Redesigning a minibinder against the core-binding domain of IntA

A lone cysteine sits among the hydrophobic side chains of this largely helical site on the core-binding domain of the Escherichia coli prophage integrase IntA. Every structure and binding verdict here came from computation, with nothing measured at the bench.

Target sequence: NTFLLVAERWWNVKKTSVTEDYADDIWRSLERDIFPAIGDISITEIKAHTLVKAVQPVQARGALETVRRLCQRINEVMIYAQ

Starting minibinder, 63 residues: MNEGKKLTKKQIENIEDYKSEVKKHLDIVKSKIKSGTVTKEDVERLETALMLAKIMLNYILSQ

Here is the predicted structure of the unmutated complex.
Amino acid sequence: NTFLLVAERWWNVKKTSVTEDYADDIWRSLERDIFPAIGDISITEIKAHTLVKAVQPVQARGALETVRRLCQRINEVMIYAQ
Amino acid sequence: MNEGKKLTKKQIENIEDYKSEVKKHLDIVKSKIKSGTVTKEDVERLETALMLAKIMLNYILSQ
Repeated sequence: NTFLLVAERWWNVKKTSVTEDYADDIWRSLERDIFPAIGDISITEIKAHTLVKAVQPVQARGALETVRRLCQRINEVMIYAQ
Repeated sequence: MNEGKKLTKKQIENIEDYKSEVKKHLDIVKSKIKSGTVTKEDVERLETALMLAKIMLNYILSQ
């Protein structure tokens, strides 16, 4: 199972507990910054340097809260995958 | 009773990668503290590496 496949399953559950706009915002943020880097990687094979590299552009934009929210969403996806 | 499950070679390699990534950022912060050049961004990069490492280690331990 790739990160994208697991994230889609998680998001379909997540969107039943939040507003539609908020769910869409979450998905767009993953599409922008995370899926290009790790979406096609098997969830058991994701490496630290790949993850850190994925969030580096977000950090470079001075968007620390965006980095923290992205990490929170990655955490939720990984907990769902457990 | 502790029923420690042995980690696979792949899981161990991933742990070493997370350890190496955290160490890289920690060493940068240590060096810059010593030279008086540390920035908020340096510490934020370390924080991010720690958050991601924790997330992925928790996943490995759940397997």

At the start, the binder's second helix laid Met51, Leu52, Ile55, Met56 and Tyr59 across a patch that included target Leu51, Val52, Cys71 and Met78. Its first helix made more polar contacts, from target Thr44 to His49. Each variant was built on the best design so far, the incumbent.

1. Incorporating M51W+S62A was predicted to reduce affinity sharply. Binder Met51 had rested on target Arg68 and Cys71; the tryptophan left Arg68, reached Gln72 and hydrogen-bonded to the Cys71 backbone. Binder Ala62 met target Gln82 just as the serine had. Farther away, binder Tyr18 came off target Lys47 and Ala48, which may have contributed. The starting design stayed.

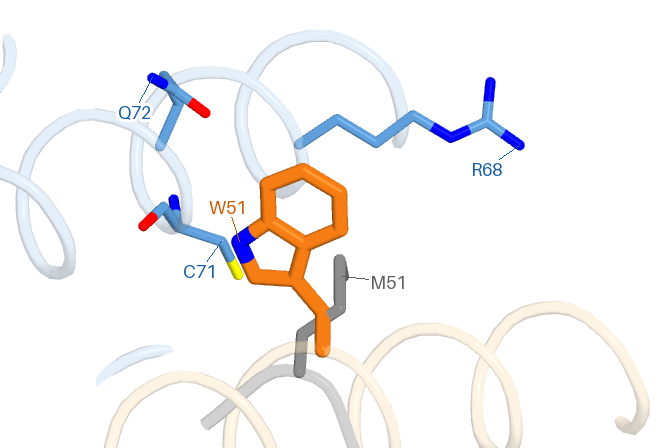
M51W beside target Arg68, Cys71 and Gln72, with the old side chain gray, the new one orange and target residues blue. Each close-up shows one of several predicted models, with close polar atoms joined by dashes; only those that persist from model to model count as bonds in the text.

2. Introduced into this binder, E21Y+E44L was a setback for predicted binding and was dropped. Binder Glu21 had lain against target Ala48, His49 and Val52, whereas tyrosine kept only Val52. Binder Leu44 touched target Leu64 and Glu65 but gave up a backbone hydrogen bond to Gln59. Binder Asp17 also lost its bonds to the target backbone, so the cost may have been polar.

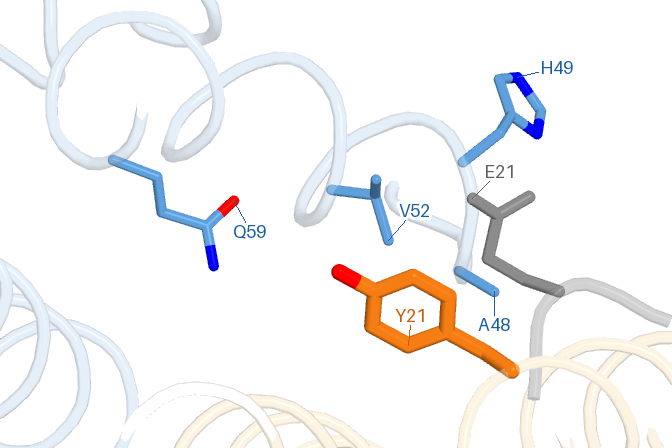
E21Y with target Ala48, His49, Val52 and Gln59.

3. From what the model said, Y18I+L52W likely diminished binding severely, and the incumbent stood. Binder Tyr18 had hydrogen-bonded to the backbone of target Ile46, and binder Leu52 had nestled among target Leu51, Val52 and Cys71. The variant could not be placed reliably. An indole may be too large for that space, but neither substitution was tested alone.

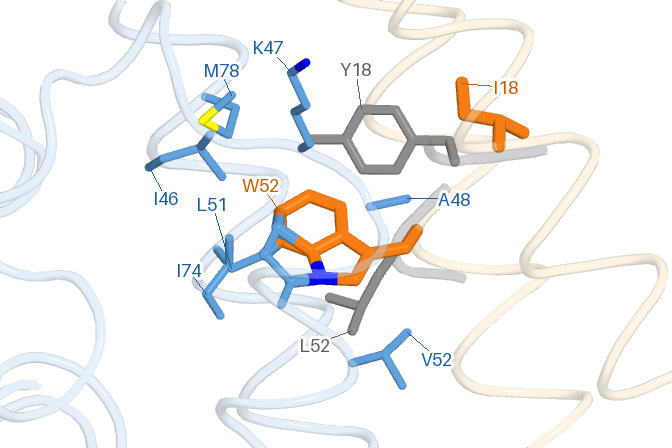
Y18I+L52W with target Ile46, Lys47, Ala48, Leu51 and Val52.

4. Honestly, the M51W mutant looked like a wash in the prediction, and it was not kept. The tryptophan preserved methionine's contacts with target Arg68 and Cys71 and added Gln72. Binder Tyr18 lost the same packing as in variant 1, so that loss alone could hardly explain the earlier penalty.

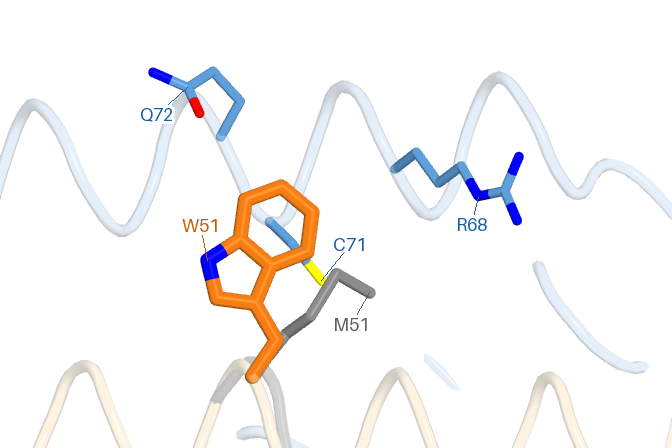
M51W with target Arg68, Cys71 and Gln72.

5. Incorporating L52V+I55H was expected to boost affinity slightly, and this became the incumbent. The shorter binder Val52 held target Leu51 and Val52 but no longer reached Cys71. Binder His55 kept target Cys71, exchanged Met78 for Gln72 and made a backbone hydrogen bond to Asn75. The first helix gained packing while losing polar contacts, and neither substitution could be credited separately.

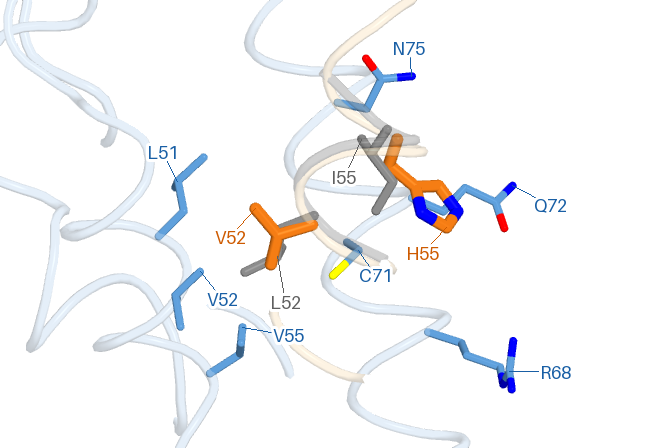
L52V+I55H, with the old binder laid onto the new pose, near target Leu51, Val52, Cys71, Gln72 and Asn75.

6. Introduced into the new incumbent, E41S+R45K was neutral for computed binding and was set aside. Binder Glu41 had hydrogen-bonded to target Gln59, while serine found no lasting partner. Binder Lys45, like the arginine, only grazed the target. New packing by binder Thr48 on target Val52, Val55 and Gln56 may have offset the loss.

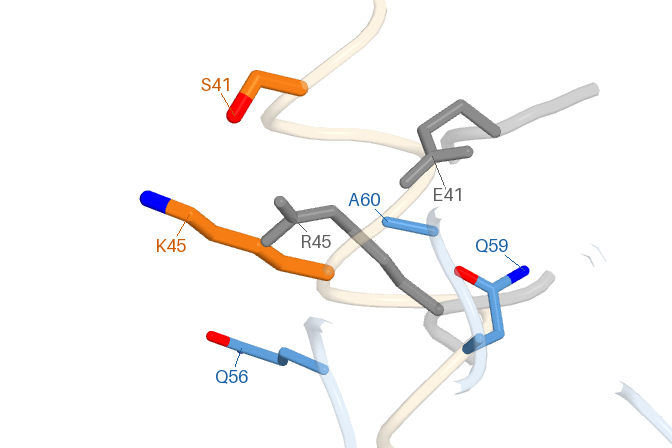
E41S+R45K with target Gln56, Gln59 and Ala60.

7. By the model's account, S62A likely enhanced binding a little, and it was carried forward. Binder Ser62 had brushed target Ile79 and Gln82; alanine brushed only Gln82. Binder Met56 picked up target Met78 as binder Tyr59 left target Ile79, shifts too modest to explain much. Both substitutions from variant 1 had now appeared harmless singly, although on different backgrounds.

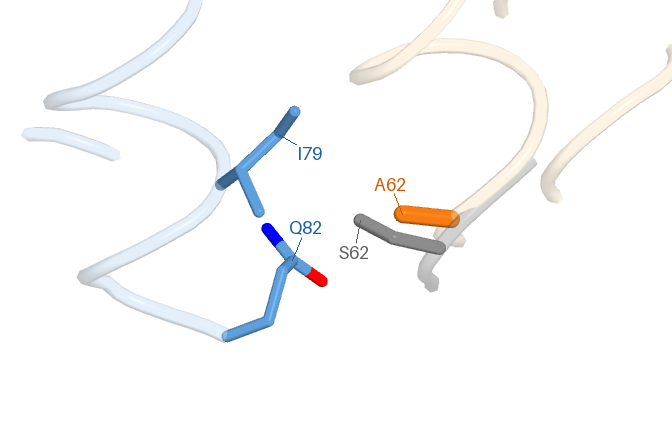
S62A with target Ile79 and Gln82.

8. Frankly, the N14D+M51W mutant looked like a long step backward in the model and was discarded. Binder Asn14 had no steady partner in the incumbent, and aspartate gained a salt bridge to target Lys47. Binder Trp51 covered target Val67 and Arg68 as methionine had. The trouble may have lain elsewhere: binder Lys10 approached the like-charged target Lys47, and binder Asp17, Tyr18 and Met56 each lost packing.

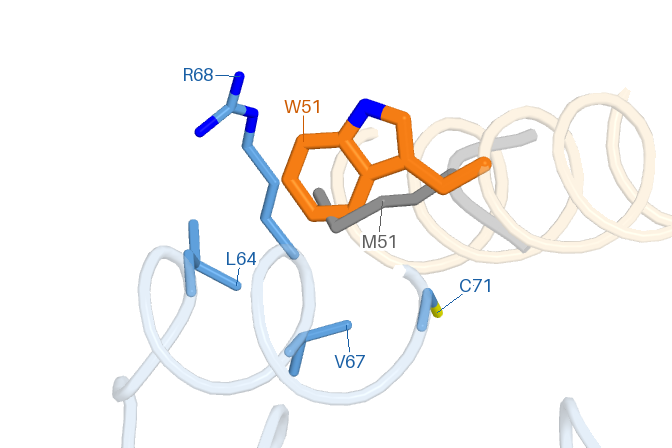
M51W with target Leu64, Val67, Arg68 and Cys71.

9. Incorporating M51Y was predicted to reduce affinity, so methionine stayed. The tyrosine kept target Arg68 but lost Val67. Along the helix, binder Met56 left target Ile74, and binder Tyr59 lost its backbone hydrogen bond to target Asn75. Because the larger tryptophan had been tolerated alone, bulk seemed an insufficient explanation.

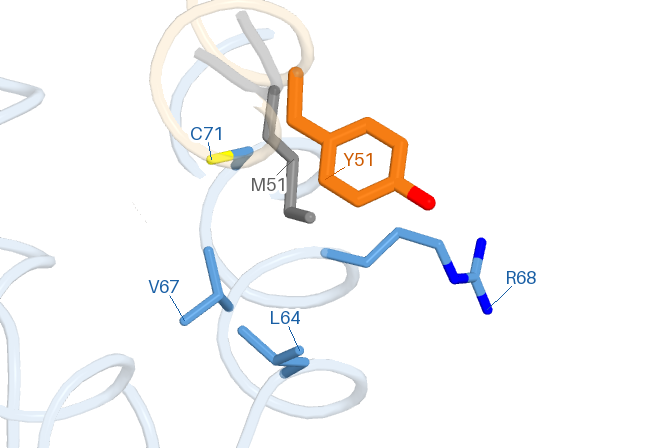
M51Y with target Leu64, Val67, Arg68 and Cys71.

10. Introduced into this binder, N58V was a setback for modelled binding and was not retained. Binder Asn58 had lightly touched target Asn75 and Ile79, and valine skimmed only Asn75. Binder His55, Met56 and Tyr59 lost contacts with target Gln72, Met78 and Asn75, respectively. A polar amide probably suited the neighbourhood of target Asn75 better than a branched hydrocarbon.

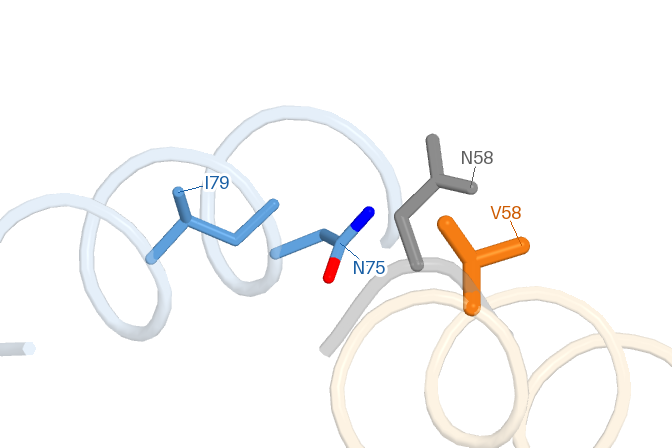
N58V with target Asn75 and Ile79.

11. From what the model said, M51W+V52L likely had no real effect on binding, leaving the incumbent in place. Binder Trp51 traded target Val67 for Cys71 and hydrogen-bonded to the Arg68 backbone, while binder Leu52 extended to target Cys71, Ile74 and Asn75. The pose shifted, however, and binder Tyr18 and Met56 both left target Leu51. Gains and losses apparently cancelled.

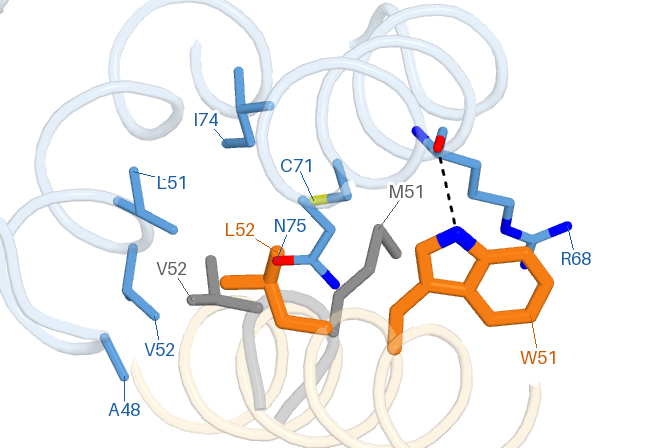
M51W+V52L with target Leu51, Val52, Arg68, Cys71, Ile74 and Asn75.

12. Honestly, the V52L+H55A mutant looked like a major step backward for predicted binding, and it went no further. Binder Leu52 again reached target Cys71 and Ile74 in a shifted pose. But where binder His55 had spanned target Arg68, Cys71 and Gln72, alanine met only Asn75. Stripping a central side chain was the plausible cause, though it was not isolated.

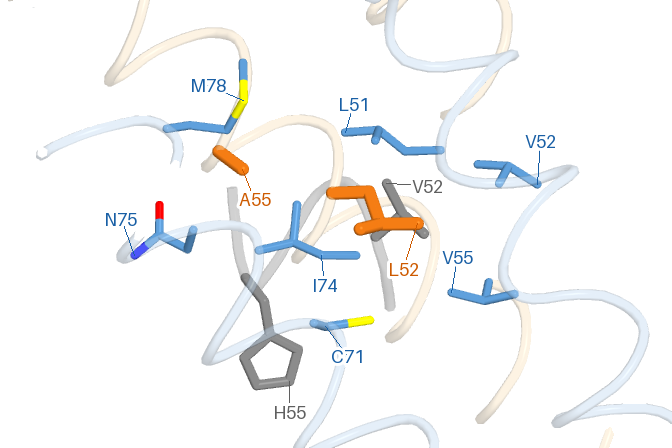
V52L+H55A with target Leu51, Val52, Cys71, Ile74 and Asn75.

13. Incorporating R45L+M56L was expected to lower affinity, and the incumbent held. Binder Leu45 settled against target Gln56, which arginine had only grazed. Binder Met56, however, had reached target Leu51, Ile74, Asn75 and Met78, and leucine made no persistent contact at all. Methionine's long, flexible chain may have fitted where a branched one could not.

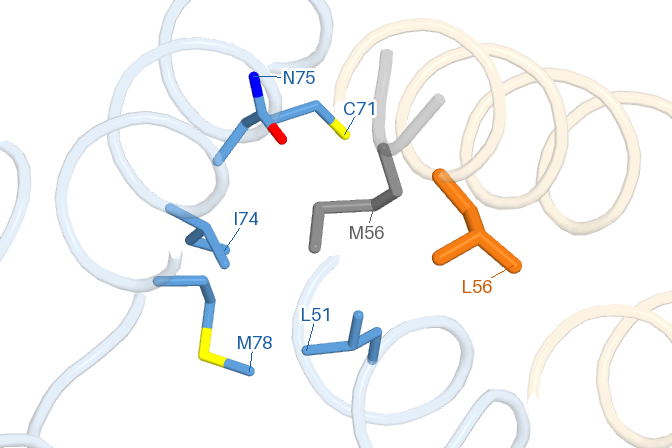
M56L with target Leu51, Ile74, Asn75 and Met78.

14. Introduced into this binder, H55I was a large improvement for predicted binding and gave the next incumbent. Histidine had leaned toward target Arg68 and Gln72; the restored isoleucine kept Cys71 and packed against Leu51, Ile74 and Asn75, a mostly apolar surface that presumably preferred an aliphatic partner. Binder Lys10 and Asn14 also regained polar contacts with target Glu45 and Lys47. The design now differed from the start only by L52V+S62A, suggesting that variant 5 had advanced despite its histidine.

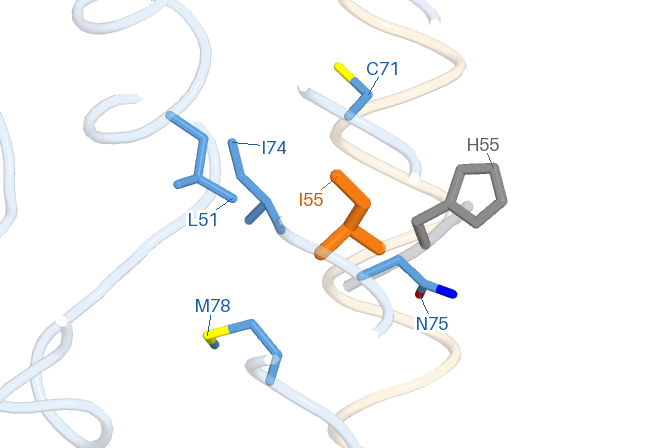
H55I, with the old binder laid onto the new pose, near target Leu51, Cys71, Ile74, Asn75 and Met78.

15. According to the model, N14D+V52L likely diminished binding greatly, and it was rejected. Binder Asn14 had hydrogen-bonded to target Lys47, and binder Val52 had fitted against target Ala48, Leu51 and Val52. No trustworthy arrangement emerged for the variant, so there were no new contacts to explain the drop.

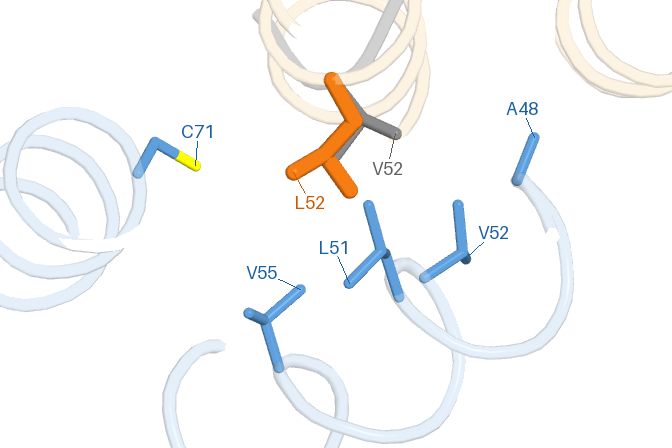
V52L with target Ala48, Leu51, Val52, Val55 and Cys71.

16. In truth, the Y18A+V52L mutant looked like a wash as computed, and the incumbent remained. Binder Tyr18 by now only skimmed target Ala48, as did alanine, so the ring probably had little left to contribute. Binder Leu52 exchanged target Ala48 for Cys71. Leucine could evidently be accommodated in some combinations.

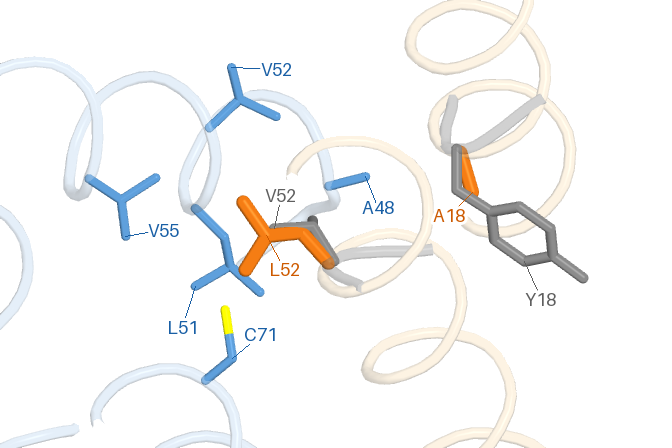
Y18A+V52L with target Ala48, Leu51, Val52 and Cys71.

17. Incorporating M51W into this incumbent was predicted not to alter affinity, and methionine was retained. The indole added target Leu64 and Val67 to the existing Arg68 and Cys71 contacts, but binder Glu47 lost its salt bridge to target Arg68. The broader packing may simply have paid for the broken ion pair.

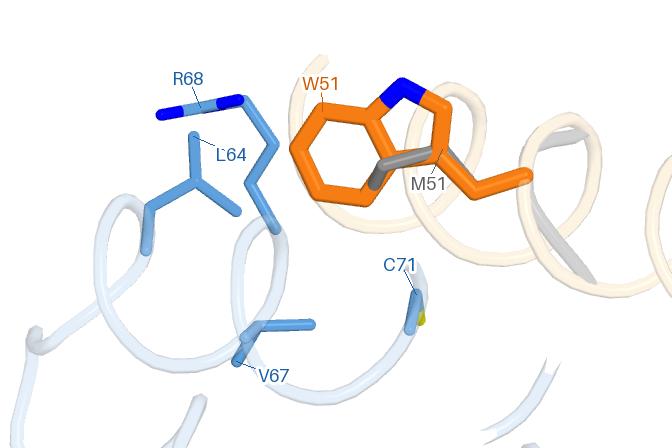
M51W with target Leu64, Val67, Arg68 and Cys71.

18. Introduced alone, R45K was a neutral change for modelled binding and was not adopted. Arginine and lysine each made only glancing contact with target Gln59, and no other contacts changed. That fitted a peripheral position where the charge had been conserved.

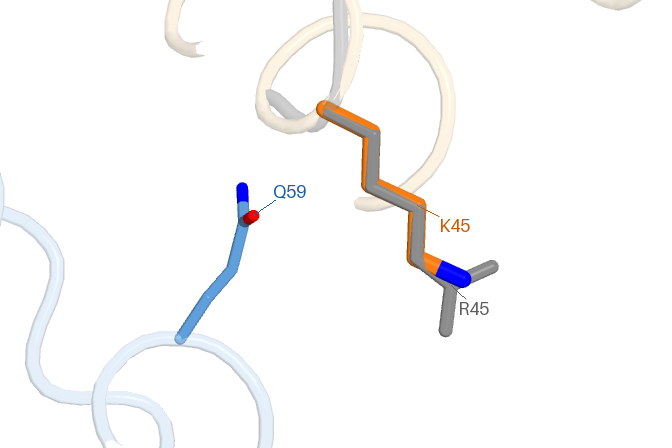
R45K with target Gln59.

19. From what the model said, N14D+Y18A likely enhanced binding slightly, and both substitutions were kept. Binder Asp14 turned a hydrogen bond with target Lys47 into a salt bridge, while binder Ala18 brushed target Ala48 as tyrosine had. Binder Lys10 lost its salt bridge to target Glu45 and neared Lys47, perhaps limiting the gain. Since N14D had fared badly with other partners, the credit belonged to the pair.

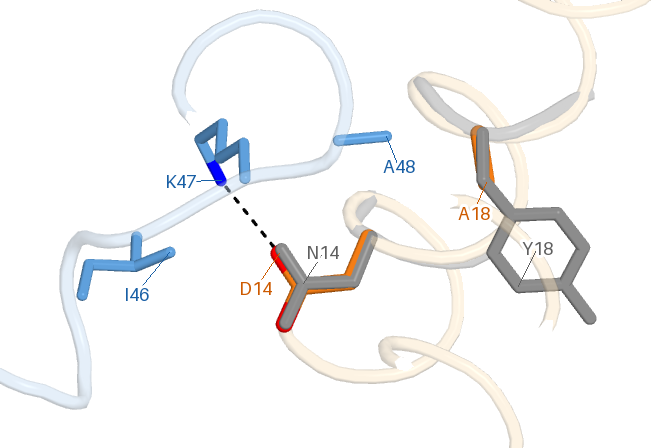
N14D+Y18A with target Ile46, Lys47 and Ala48.

The best design overall was variant 19, carrying N14D+Y18A+L52V+S62A. Its interface was modelled with confidence, and its predicted binding was far better than that of the start.

Final sequence: MNEGKKLTKKQIEDIEDAKSEVKKHLDIVKSKIKSGTVTKEDVERLETALMVAKIMLNYILAQ

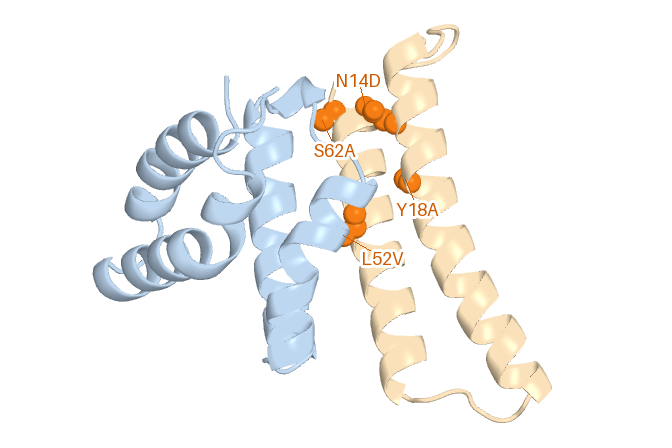
The final complex, with the target pale blue, the binder pale orange and side chains that differ from the start as orange spheres.

The predictions favored a hydrophobic helical face over target Leu51, Val52, Cys71 and Ile74. The clearest preference was for isoleucine at binder position 55, far ahead of histidine. Compact valine at binder position 52 appeared in every improved design, though it was never tested alone and leucine was sometimes tolerated. Flexible methionines suited binder positions 51 and 56, and binder Tyr59 covered target Ile43, Met78 and Gln82. Alanine sufficed at binder position 62 and, in the later designs, at 18.

Around that core, the predictions favored matched polar partners. Binder Asp14, accompanied by Ala18, paired with target Lys47, and binder Asp17 hydrogen-bonded to target His49 and the adjacent backbone, with binder Glu21 packed alongside. Binder Glu44 and Thr48 bonded to target Gln59, binder Glu47 to target Arg68, and binder Asn58 to target Asn75.

They disfavored tyrosine at binder position 51 and valine at 58, as well as the pairs that brought Trp52, Ala55, Leu56, or Tyr21 with Leu44 into the binder. Tryptophan at binder position 51 added contacts without any predicted benefit. Because the same substitution could fare very differently beside different partners, the predictions argued for judging each combination as a whole.